The target is ferrous iron transport protein A from Rhodococcus sp. D2-41, and the binder is a nanobody. All structures and binding effects described here come from computation, not experiment.

Target sequence: MNLPRRRGGTGLAAAQVGVLVRLGAVEVDGTERLRLAEFGLRPGAVVTVLSHTAGGGRLVGFGANRIVLDRRTAGRLTVEGVA

Starting nanobody: QVQLVETGGGLVQTGGSLRLSCKASGRGFSRYAMGWFRQAPGKERDFVAKISGGDGSTTYADSVKGRFTISRDNASNMVYLLMNNLKPEDTAVYYCAAGLILGDVPFEASIMQYWGQGTQVTVSS

This is the structural model for those sequences.
């Protein structure tokens, strides 16, 4: 099964809670990309959606760190299964 | 590795004013969304006010709109809550909180990463 990595249907917004995923392309603007990278959210990072927040956002964990992303931003973080 | 310390709580009469302060330590203060929450005995920790890390936009709980003002000073790593026209219903422990939030997300206690120890505000009738 070959799903395009750049489609939003496999983005972090669609990831199951509690399932480890690996970030692919980070399809946000340069300012937000830099902010995400500062906290370790870059291609190759292994993350987990810990919960859904009010308004459709996602609480995302990676190591000891946590960040909350709104639905739009989470949908722009492409993901793939951990191999 | 953000530490938050609240000060400025105390006893005040109905109709009075207080200003709470929150000193943040740690890197990247300007990028964190900051908020104030409060908890009365036997109740859940309720949202009071927030100020974004980006553009400094503010949001308030309906019960405090027009009476409370949140502000931040990124140069001193301070967050303030100016509380005017206080009522007995405002009696609670007030907590400063910080979270890394990207985008438009409703504020709730469960998404905040760092918390202060709290400061008591008591409004006498």
């Amino acid at each position: 099964m070959n799903l395009p990595r750049r489609r939003g249907g496999t983005g972090l917004a669609a990831a199951q809670v509690g399932v480890l995923v690996r970030l692919g392309a980070v399809e946000v603007d340069g300012t937000e990309r830099l902010r995400l990278a500062e906290f370790g959210l870059r291609p190759g990072a292994v993350v987990t959606v810990l919960s859904h927040t009010a308004g459709g956002g996602r609480l995302v964990g990676f190591g000891a760190n946590r960040i909350v992303l709104d639905r739009r931003t989470a949908g722009r973080l492409t993901v793939e299964g951990v191999a | 590795q953000v530490q938050l310390v609240e000060t400025g709580g105390g006893l005040v009469q109905t109709g009075g004013s207080l200003r709470l302060s929150c000193k943040a330590s740690g890197r990247g203060f300007s990028r964190y969304a900051m908020g104030w929450f409060r908890q009365a005995p036997g109740k859940e920790r309720d949202f009071v006010a927030k100020i974004s890390g980006g553009d400094g936009s503010t949001t308030y709980a309906d019960s405090v709109k027009g009476r409370f003002t949140i502000s931040r000073d990124n140069a001193s790593n301070m967050v303030y809550l100016l509380m005017n026209n206080l009522k007995p219903e405002d009696t609670a422990v007030y907590y400063c909180a910080a979270g890394l939030i990207l985008g438009d997300v409703p504020f709730e206690a469960s998404i905040m990463q760092y918390w202060g120890q709290g400061t008591q505000v008591t409004v006498s009738s």

The starting design sits against the target mainly through its CDR3 loop. Binder L100 and L102 form backbone hydrogen bonds with the target strand at V68, and L102 also bonds to target D70. Their side chains lie against target I67 and L69 and the helical residues R35, L36 and F39. Further along CDR3, P106 and I111 rest on the target's T53–G55 stretch, while R31 in CDR1 forms a salt bridge with target E38.

Each step makes replacements in the binder and is compared with the parent sequence, the best design so far. Numbering is sequential along each chain, not by an antibody scheme.

## Step 1: L102T and S110D

What happens when CDR3 takes L102T and S110D?

Prediction: The variant scores below the parent sequence and is dropped. Threonine hydrogen-bonds to target D70 but gives up leucine's packing on R35, L36 and I67, while binder D104 and E108 lose hydrogen bonds. Position 110 has no lasting contact either way. A small polar residue probably fills the hydrophobic site at 102 poorly.

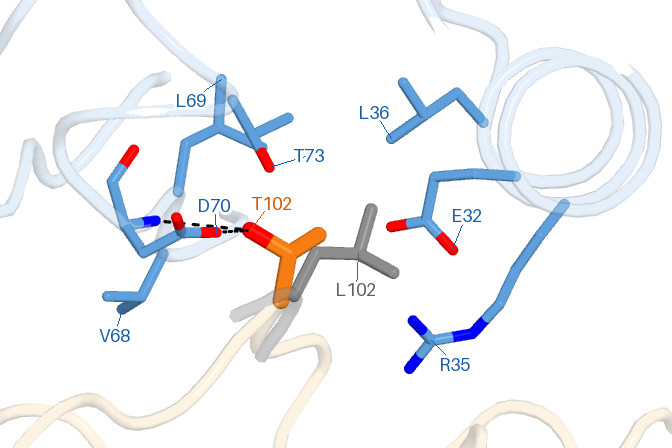
L102T near target R35, L36, L69 and D70, with the old side chain gray, the new one orange and target residues blue. Only one of the repeated predictions is pictured each time, with dashes for its possible hydrogen bonds; the text counts only contacts that most of the models share.

## Step 2: I101L and E108R

How do I101L and E108R affect CDR3?

Prediction: The score is about level, so the parent sequence stays. Leucine rests on target V68 as isoleucine does. Arginine trades glutamate's hydrogen bond to the target A54 backbone for packing there, and binder P106 loses its contacts. The charge reversal appears tolerable in this pairing.

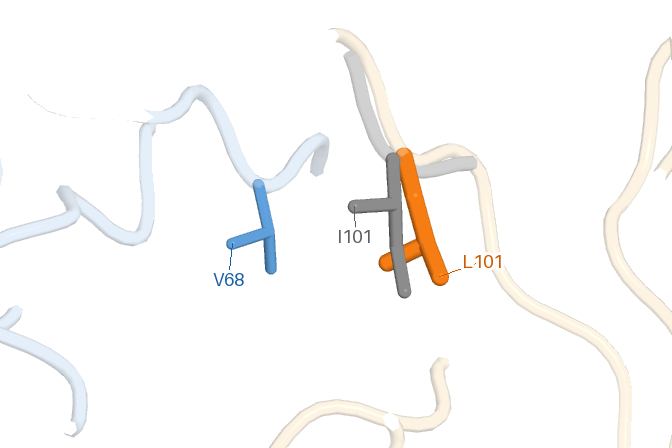
I101L beside target V68.

## Step 3: L100I and Q113W

What follows from combining L100I with Q113W in CDR3?

Prediction: Binding is much weaker, and the pair is discarded. Isoleucine keeps leucine's contacts with target F39, I67 and V68. Tryptophan packs against target R66, which glutamine only grazes. These contacts do not explain the drop.

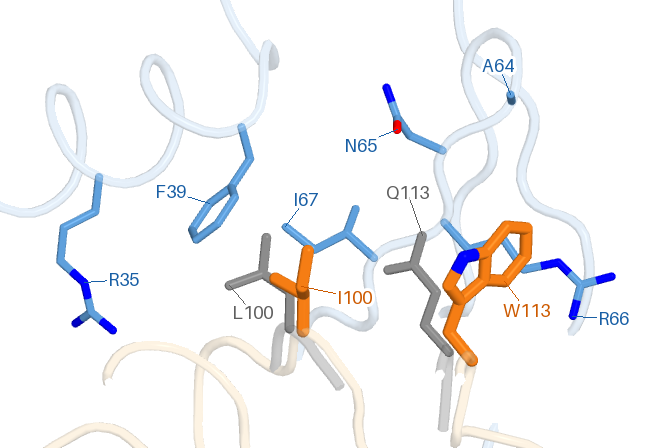
L100I and Q113W with target F39, N65, R66 and I67.

## Step 4: R31L and L102F

How does R31L in CDR1 fare with L102F in CDR3?

Prediction: The variant roughly ties with the parent sequence, which is retained. Position 31 loses its salt bridge to target E38 but also escapes the like charge of R35, and leucine packs on both and on F39. These effects may cancel. Phenylalanine at 102 keeps the same partners as leucine.

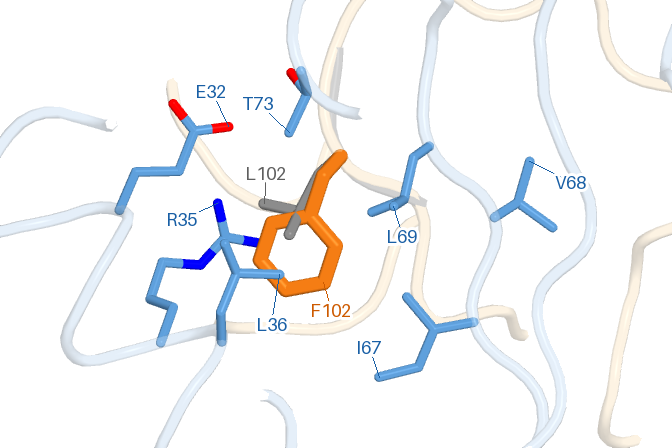
L102F among target R35, L36, I67 and L69.

## Step 5: G99I and L102I

What do G99I and L102I do in CDR3?

Prediction: This design comes out ahead and becomes the parent sequence. Where glycine has no stable contact, I99 packs on target R66 and V68. I102 keeps leucine's contacts and adds target F39 and T73, and binder Q113 gains a hydrogen bond to the target A64 backbone. Fuller packing is a plausible cause, and isoleucine's β-branching suits an extended backbone, but neither replacement can be credited separately.

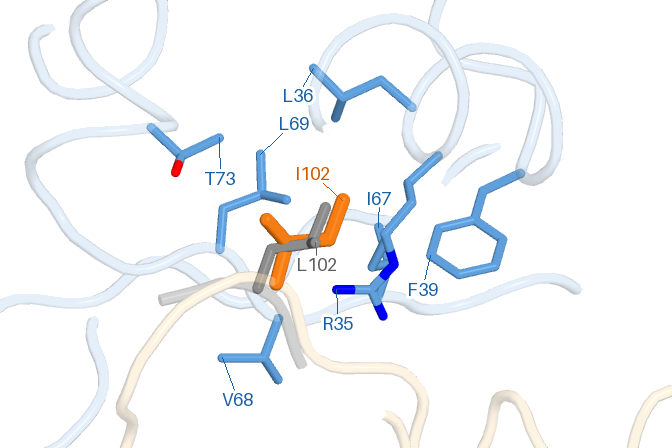
L102I surrounded by target R35, L36, F39, I67, L69 and T73.

## Step 6: G103V and D104N

What is the effect of G103V and D104N in mid-CDR3?

Prediction: The variant scores far below the parent sequence and is set aside. Both original residues only brush target D70, yet the variant cannot be placed reliably. The loop may need glycine's flexibility to turn here, although D104N could also contribute.

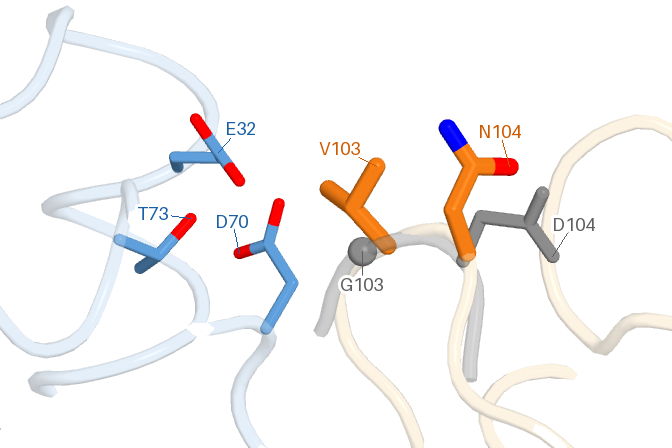
G103V and D104N near target E32, D70 and T73.

## Step 7: I99P and I102F

How does CDR3 respond to I99P with I102F?

Prediction: The pair is strongly unfavorable and is not kept. The isoleucines pack on the target's strand and helices, whereas the variant has no dependable binding pose. Phenylalanine at 102 is tolerated in step 4, so suspicion falls on proline, which restricts the backbone just before the strand pairing.

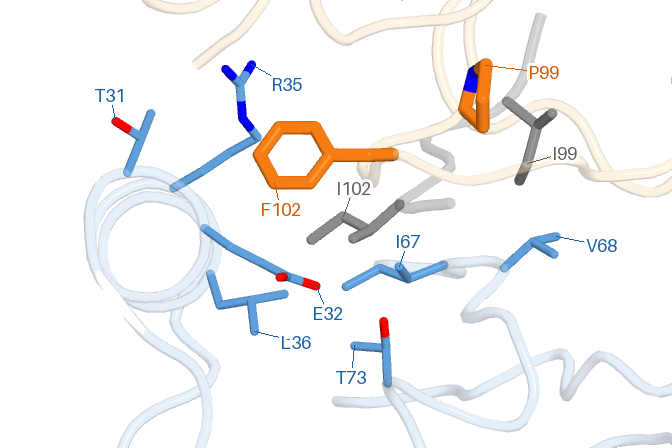
I102F and I99P with target R35, L36, I67 and V68.

## Step 8: I101W

What does I101W alone do in CDR3?

Prediction: Binding is stronger, and W101 enters the parent sequence. The backbone hydrogen bond to target R35 persists, and tryptophan packs on V68, which isoleucine does not in this background. Binder R31 and P106 also gain packing on target E38 and G55, respectively. The broad indole ring may cover the hydrophobic strand surface better.

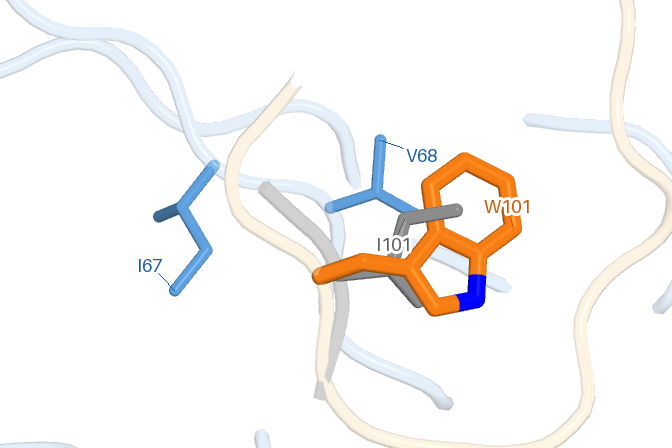
I101W next to target I67 and V68.

## Step 9: W101I and I102Y

What comes of pairing W101I with I102Y in CDR3?

Prediction: The variant falls behind, leaving the parent sequence in place. I101 touches target V68 but loses the bond to R35. Tyrosine hydrogen-bonds to target E32 while giving up F39, I67 and L69, suggesting a poorer fit against the strand. Undoing step 8 may also account for the loss.

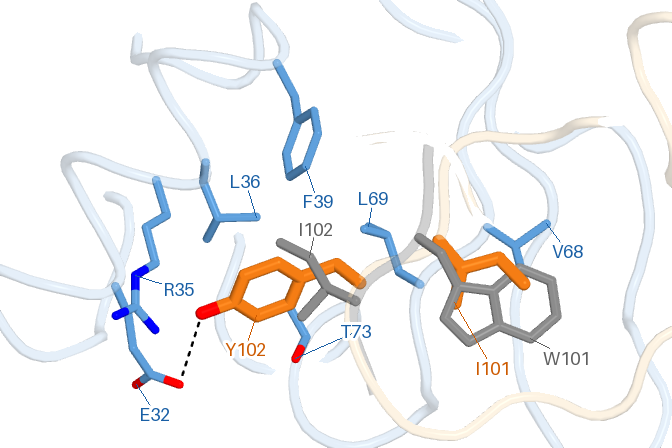
I102Y and W101I with target E32, R35, L36 and V68.

## Step 10: G54L and W101Y

How does G54L in CDR2 combine with W101Y in CDR3?

Prediction: The design scores well below the parent sequence and is dropped. Leucine packs on target R35, which glycine scarcely reaches. Tyrosine keeps the V68 contact but lacks tryptophan's backbone bond to R35. These modest shifts leave the size of the drop unexplained.

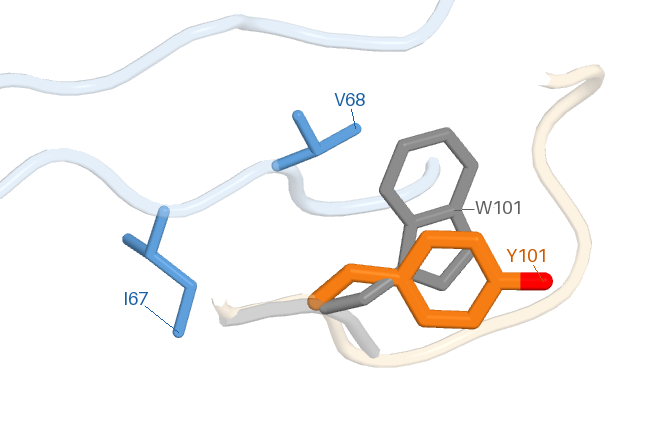
W101Y alongside target I67 and V68.

## Step 11: I99Y and W101Y

What if CDR3 carries both I99Y and W101Y?

Prediction: Binding is far weaker, so neither is adopted. Y101 keeps tryptophan's contacts this time, but Y99 loses target R66 and only skims V68. Binder R31 and P106 also lose packing. The ring may fit poorly at 99, though W101Y is shared with the previous step's large drop.

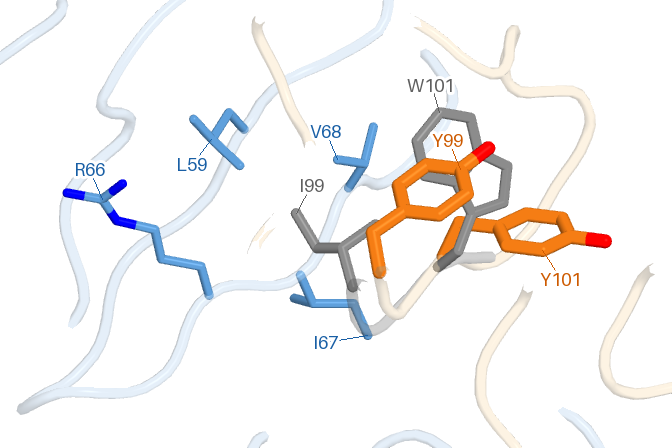
W101Y and I99Y near target L59, R66 and V68.

## Step 12: W101E and P106F

Where do W101E and P106F in CDR3 leave the design?

Prediction: The score hardly moves, and the parent sequence stands. Glutamate preserves the contacts with target R35 and V68, while phenylalanine keeps A54 but loses G55. Binder D104 gains a bond to target D70, and V105 reaches L69, possibly compensating. An aromatic ring at 101 therefore seems dispensable in this combination.

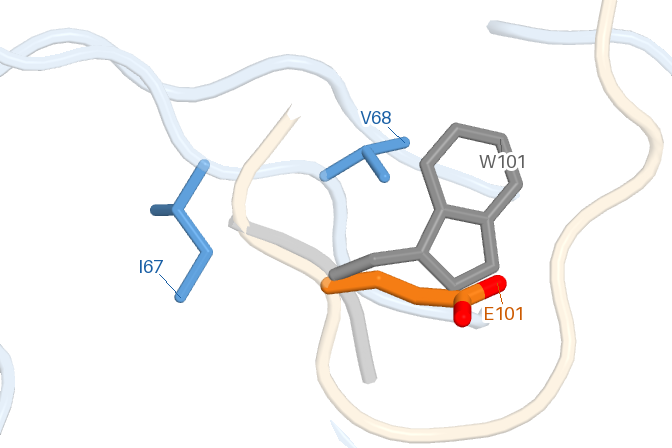
W101E beside target I67 and V68.

## Step 13: G54N and I99V

What results from G54N in CDR2 and I99V in CDR3?

Prediction: The variant comes out far behind and is discarded. Asparagine adds packing on target R35, while valine holds V68 but loses R66. Being one carbon smaller than isoleucine, it may be too short to span both, although its effect is not isolated.

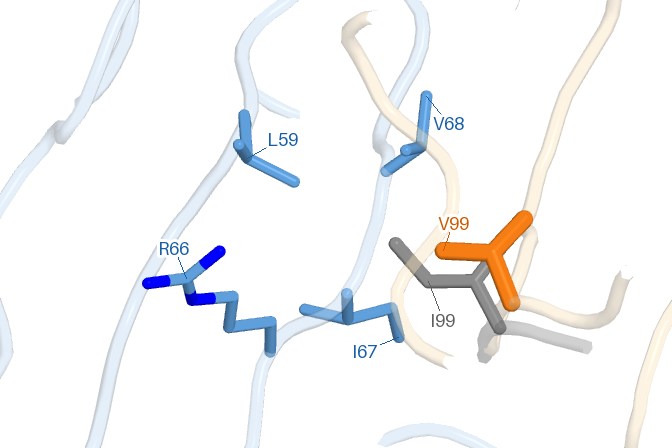
I99V with target L59, R66 and V68.

## Step 14: G54D and L100Y

How does the binder fare with G54D in CDR2 and L100Y in CDR3?

Prediction: The pair is unfavorable and is not carried forward. Aspartate forms a salt bridge with target R35, and tyrosine adds a bond to the R35 backbone while keeping leucine's contacts. However, binder R31 loses its packing on target E38 and F39 and lies near the like charge of R35. That disturbance may outweigh the new bonds.

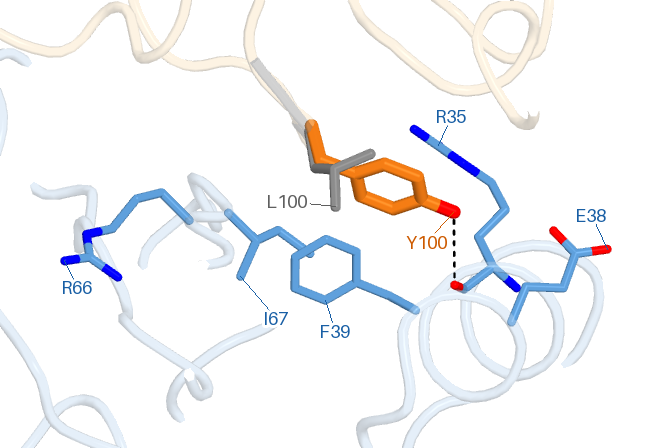
L100Y among target R35, E38, F39 and I67.

## Step 15: I99L

What does the isomer replacement I99L do in CDR3?

Prediction: Binding is much weaker, so I99 stays. Leucine retains target V68 but loses R66, and binder Q113 loses both its R66 packing and its bonds to the target A64 and R66 backbone. Since the size is unchanged, isoleucine's shape appears to matter, perhaps by supporting Q113.

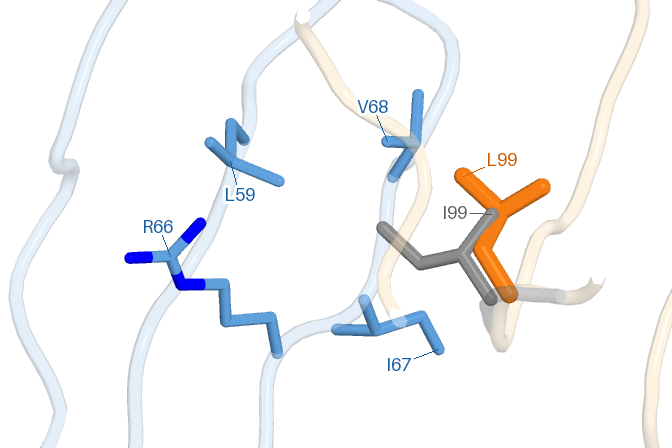
I99L near target L59, R66 and V68.

## Step 16: G54Y and Q113D

What happens with G54Y in CDR2 and Q113D in CDR3?

Prediction: The variant scores below the parent sequence and is passed over. Tyrosine gains packing on target R35 and F39. Aspartate hardly meets target R66 despite their opposite charges, and glutamine's hydrogen bonds and packing along A64–R66 disappear. Aspartate is shorter and has no side-chain amide to donate those bonds, a likely cost.

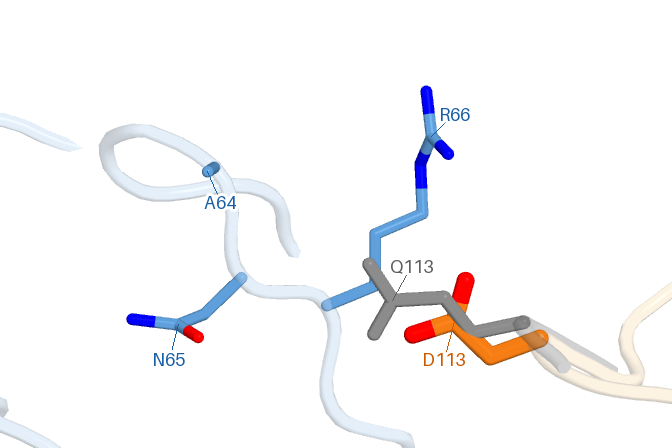
Q113D facing target A64, N65 and R66.

## Step 17: G28S and I111V

What is the effect of G28S in CDR1 with I111V in CDR3?

Prediction: The design scores above the parent sequence and takes its place. Position 28 makes no persistent target contact before or after. Valine keeps target L59 and V68 but loses T53, and binder R31, V105 and P106 each shed some packing. The contacts offer no explanation for the gain.

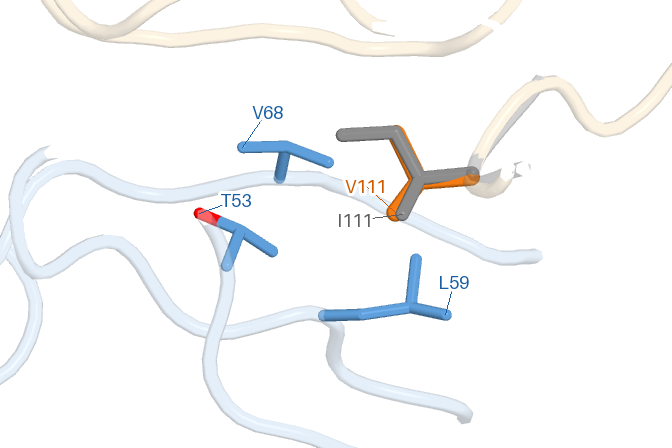
I111V with target T53, L59 and V68.

## Step 18: I99Y and L100Y

How do the adjacent replacements I99Y and L100Y affect CDR3?

Prediction: The pair is highly unfavorable and is dropped. I99 packs on target R66, and L100 on F39 and I67, but the variant has no trustworthy pose. Two bulky rings may disrupt the strand pairing, and each also appears in an earlier lower-scoring variant.

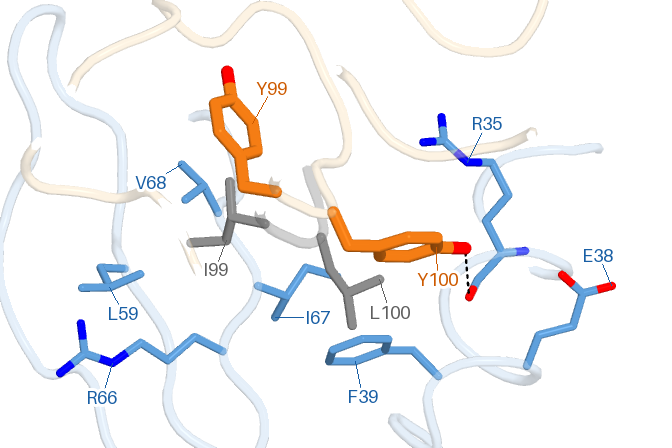
L100Y and I99Y near target F39, R66, I67 and V68.

## Step 19: G54F

What does G54F alone do in CDR2?

Prediction: Binding is essentially unchanged, and glycine is kept. Phenylalanine packs on target R35 and F39, while binder R31 swaps its hydrogen bond to the target E38 backbone for a salt bridge with that residue. There seems to be room for a ring here, but little benefit.

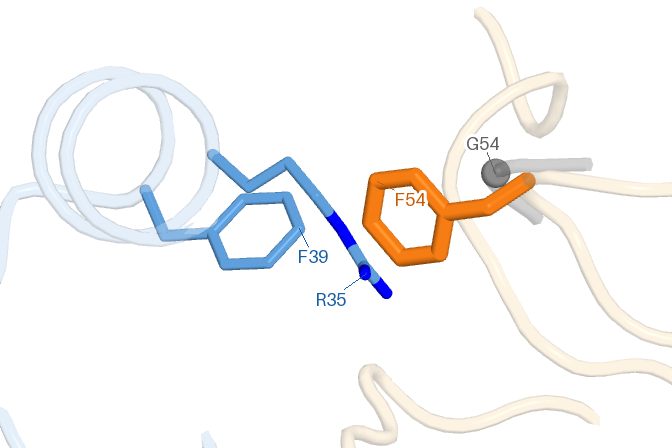
G54F against target R35 and F39.

## The resulting design

The best design overall comes from step 17 and carries G28S, G99I, I101W, L102I and I111V. It scores far above the starting design, and its interface is predicted with confidence.

Final sequence: QVQLVETGGGLVQTGGSLRLSCKASGRSFSRYAMGWFRQAPGKERDFVAKISGGDGSTTYADSVKGRFTISRDNASNMVYLLMNNLKPEDTAVYYCAAILWIGDVPFEASVMQYWGQGTQVTVSS

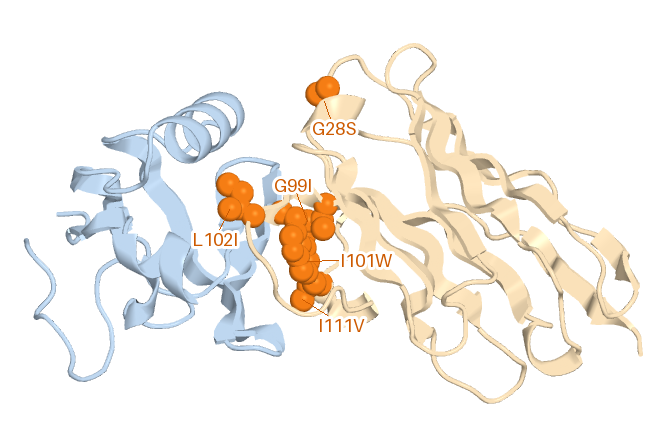
The final complex, with the target pale blue, the binder pale orange and side chains that differ from the start as orange spheres.

## What this target wants

The predictions favor a CDR3 that pairs its backbone with target V68 and D70 through binder positions 100 and 102. Leucine at 100 covers target F39 and I67, and isoleucine at 102 fills the hydrophobic site between the strand and helices. At 99 they favor isoleucine against target R66, where even leucine is computed to be very costly. Tryptophan at 101 over target V68 scores above isoleucine, although that position seems more tolerant.

Around this core, the preferred design has Q113 bonding to the target's A64 and R66 backbone, V111 on target L59 and V68, and R31 against target E38 and F39.

On mostly paired evidence, the predictions argue against tyrosine at 99 through 102, proline or valine at 99, threonine at 102, replacing Q113, and altering the G103–D104 segment. No variant with added contacts at binder position 54 comes out ahead, and new polar bonds do not appear to repay lost packing in the core.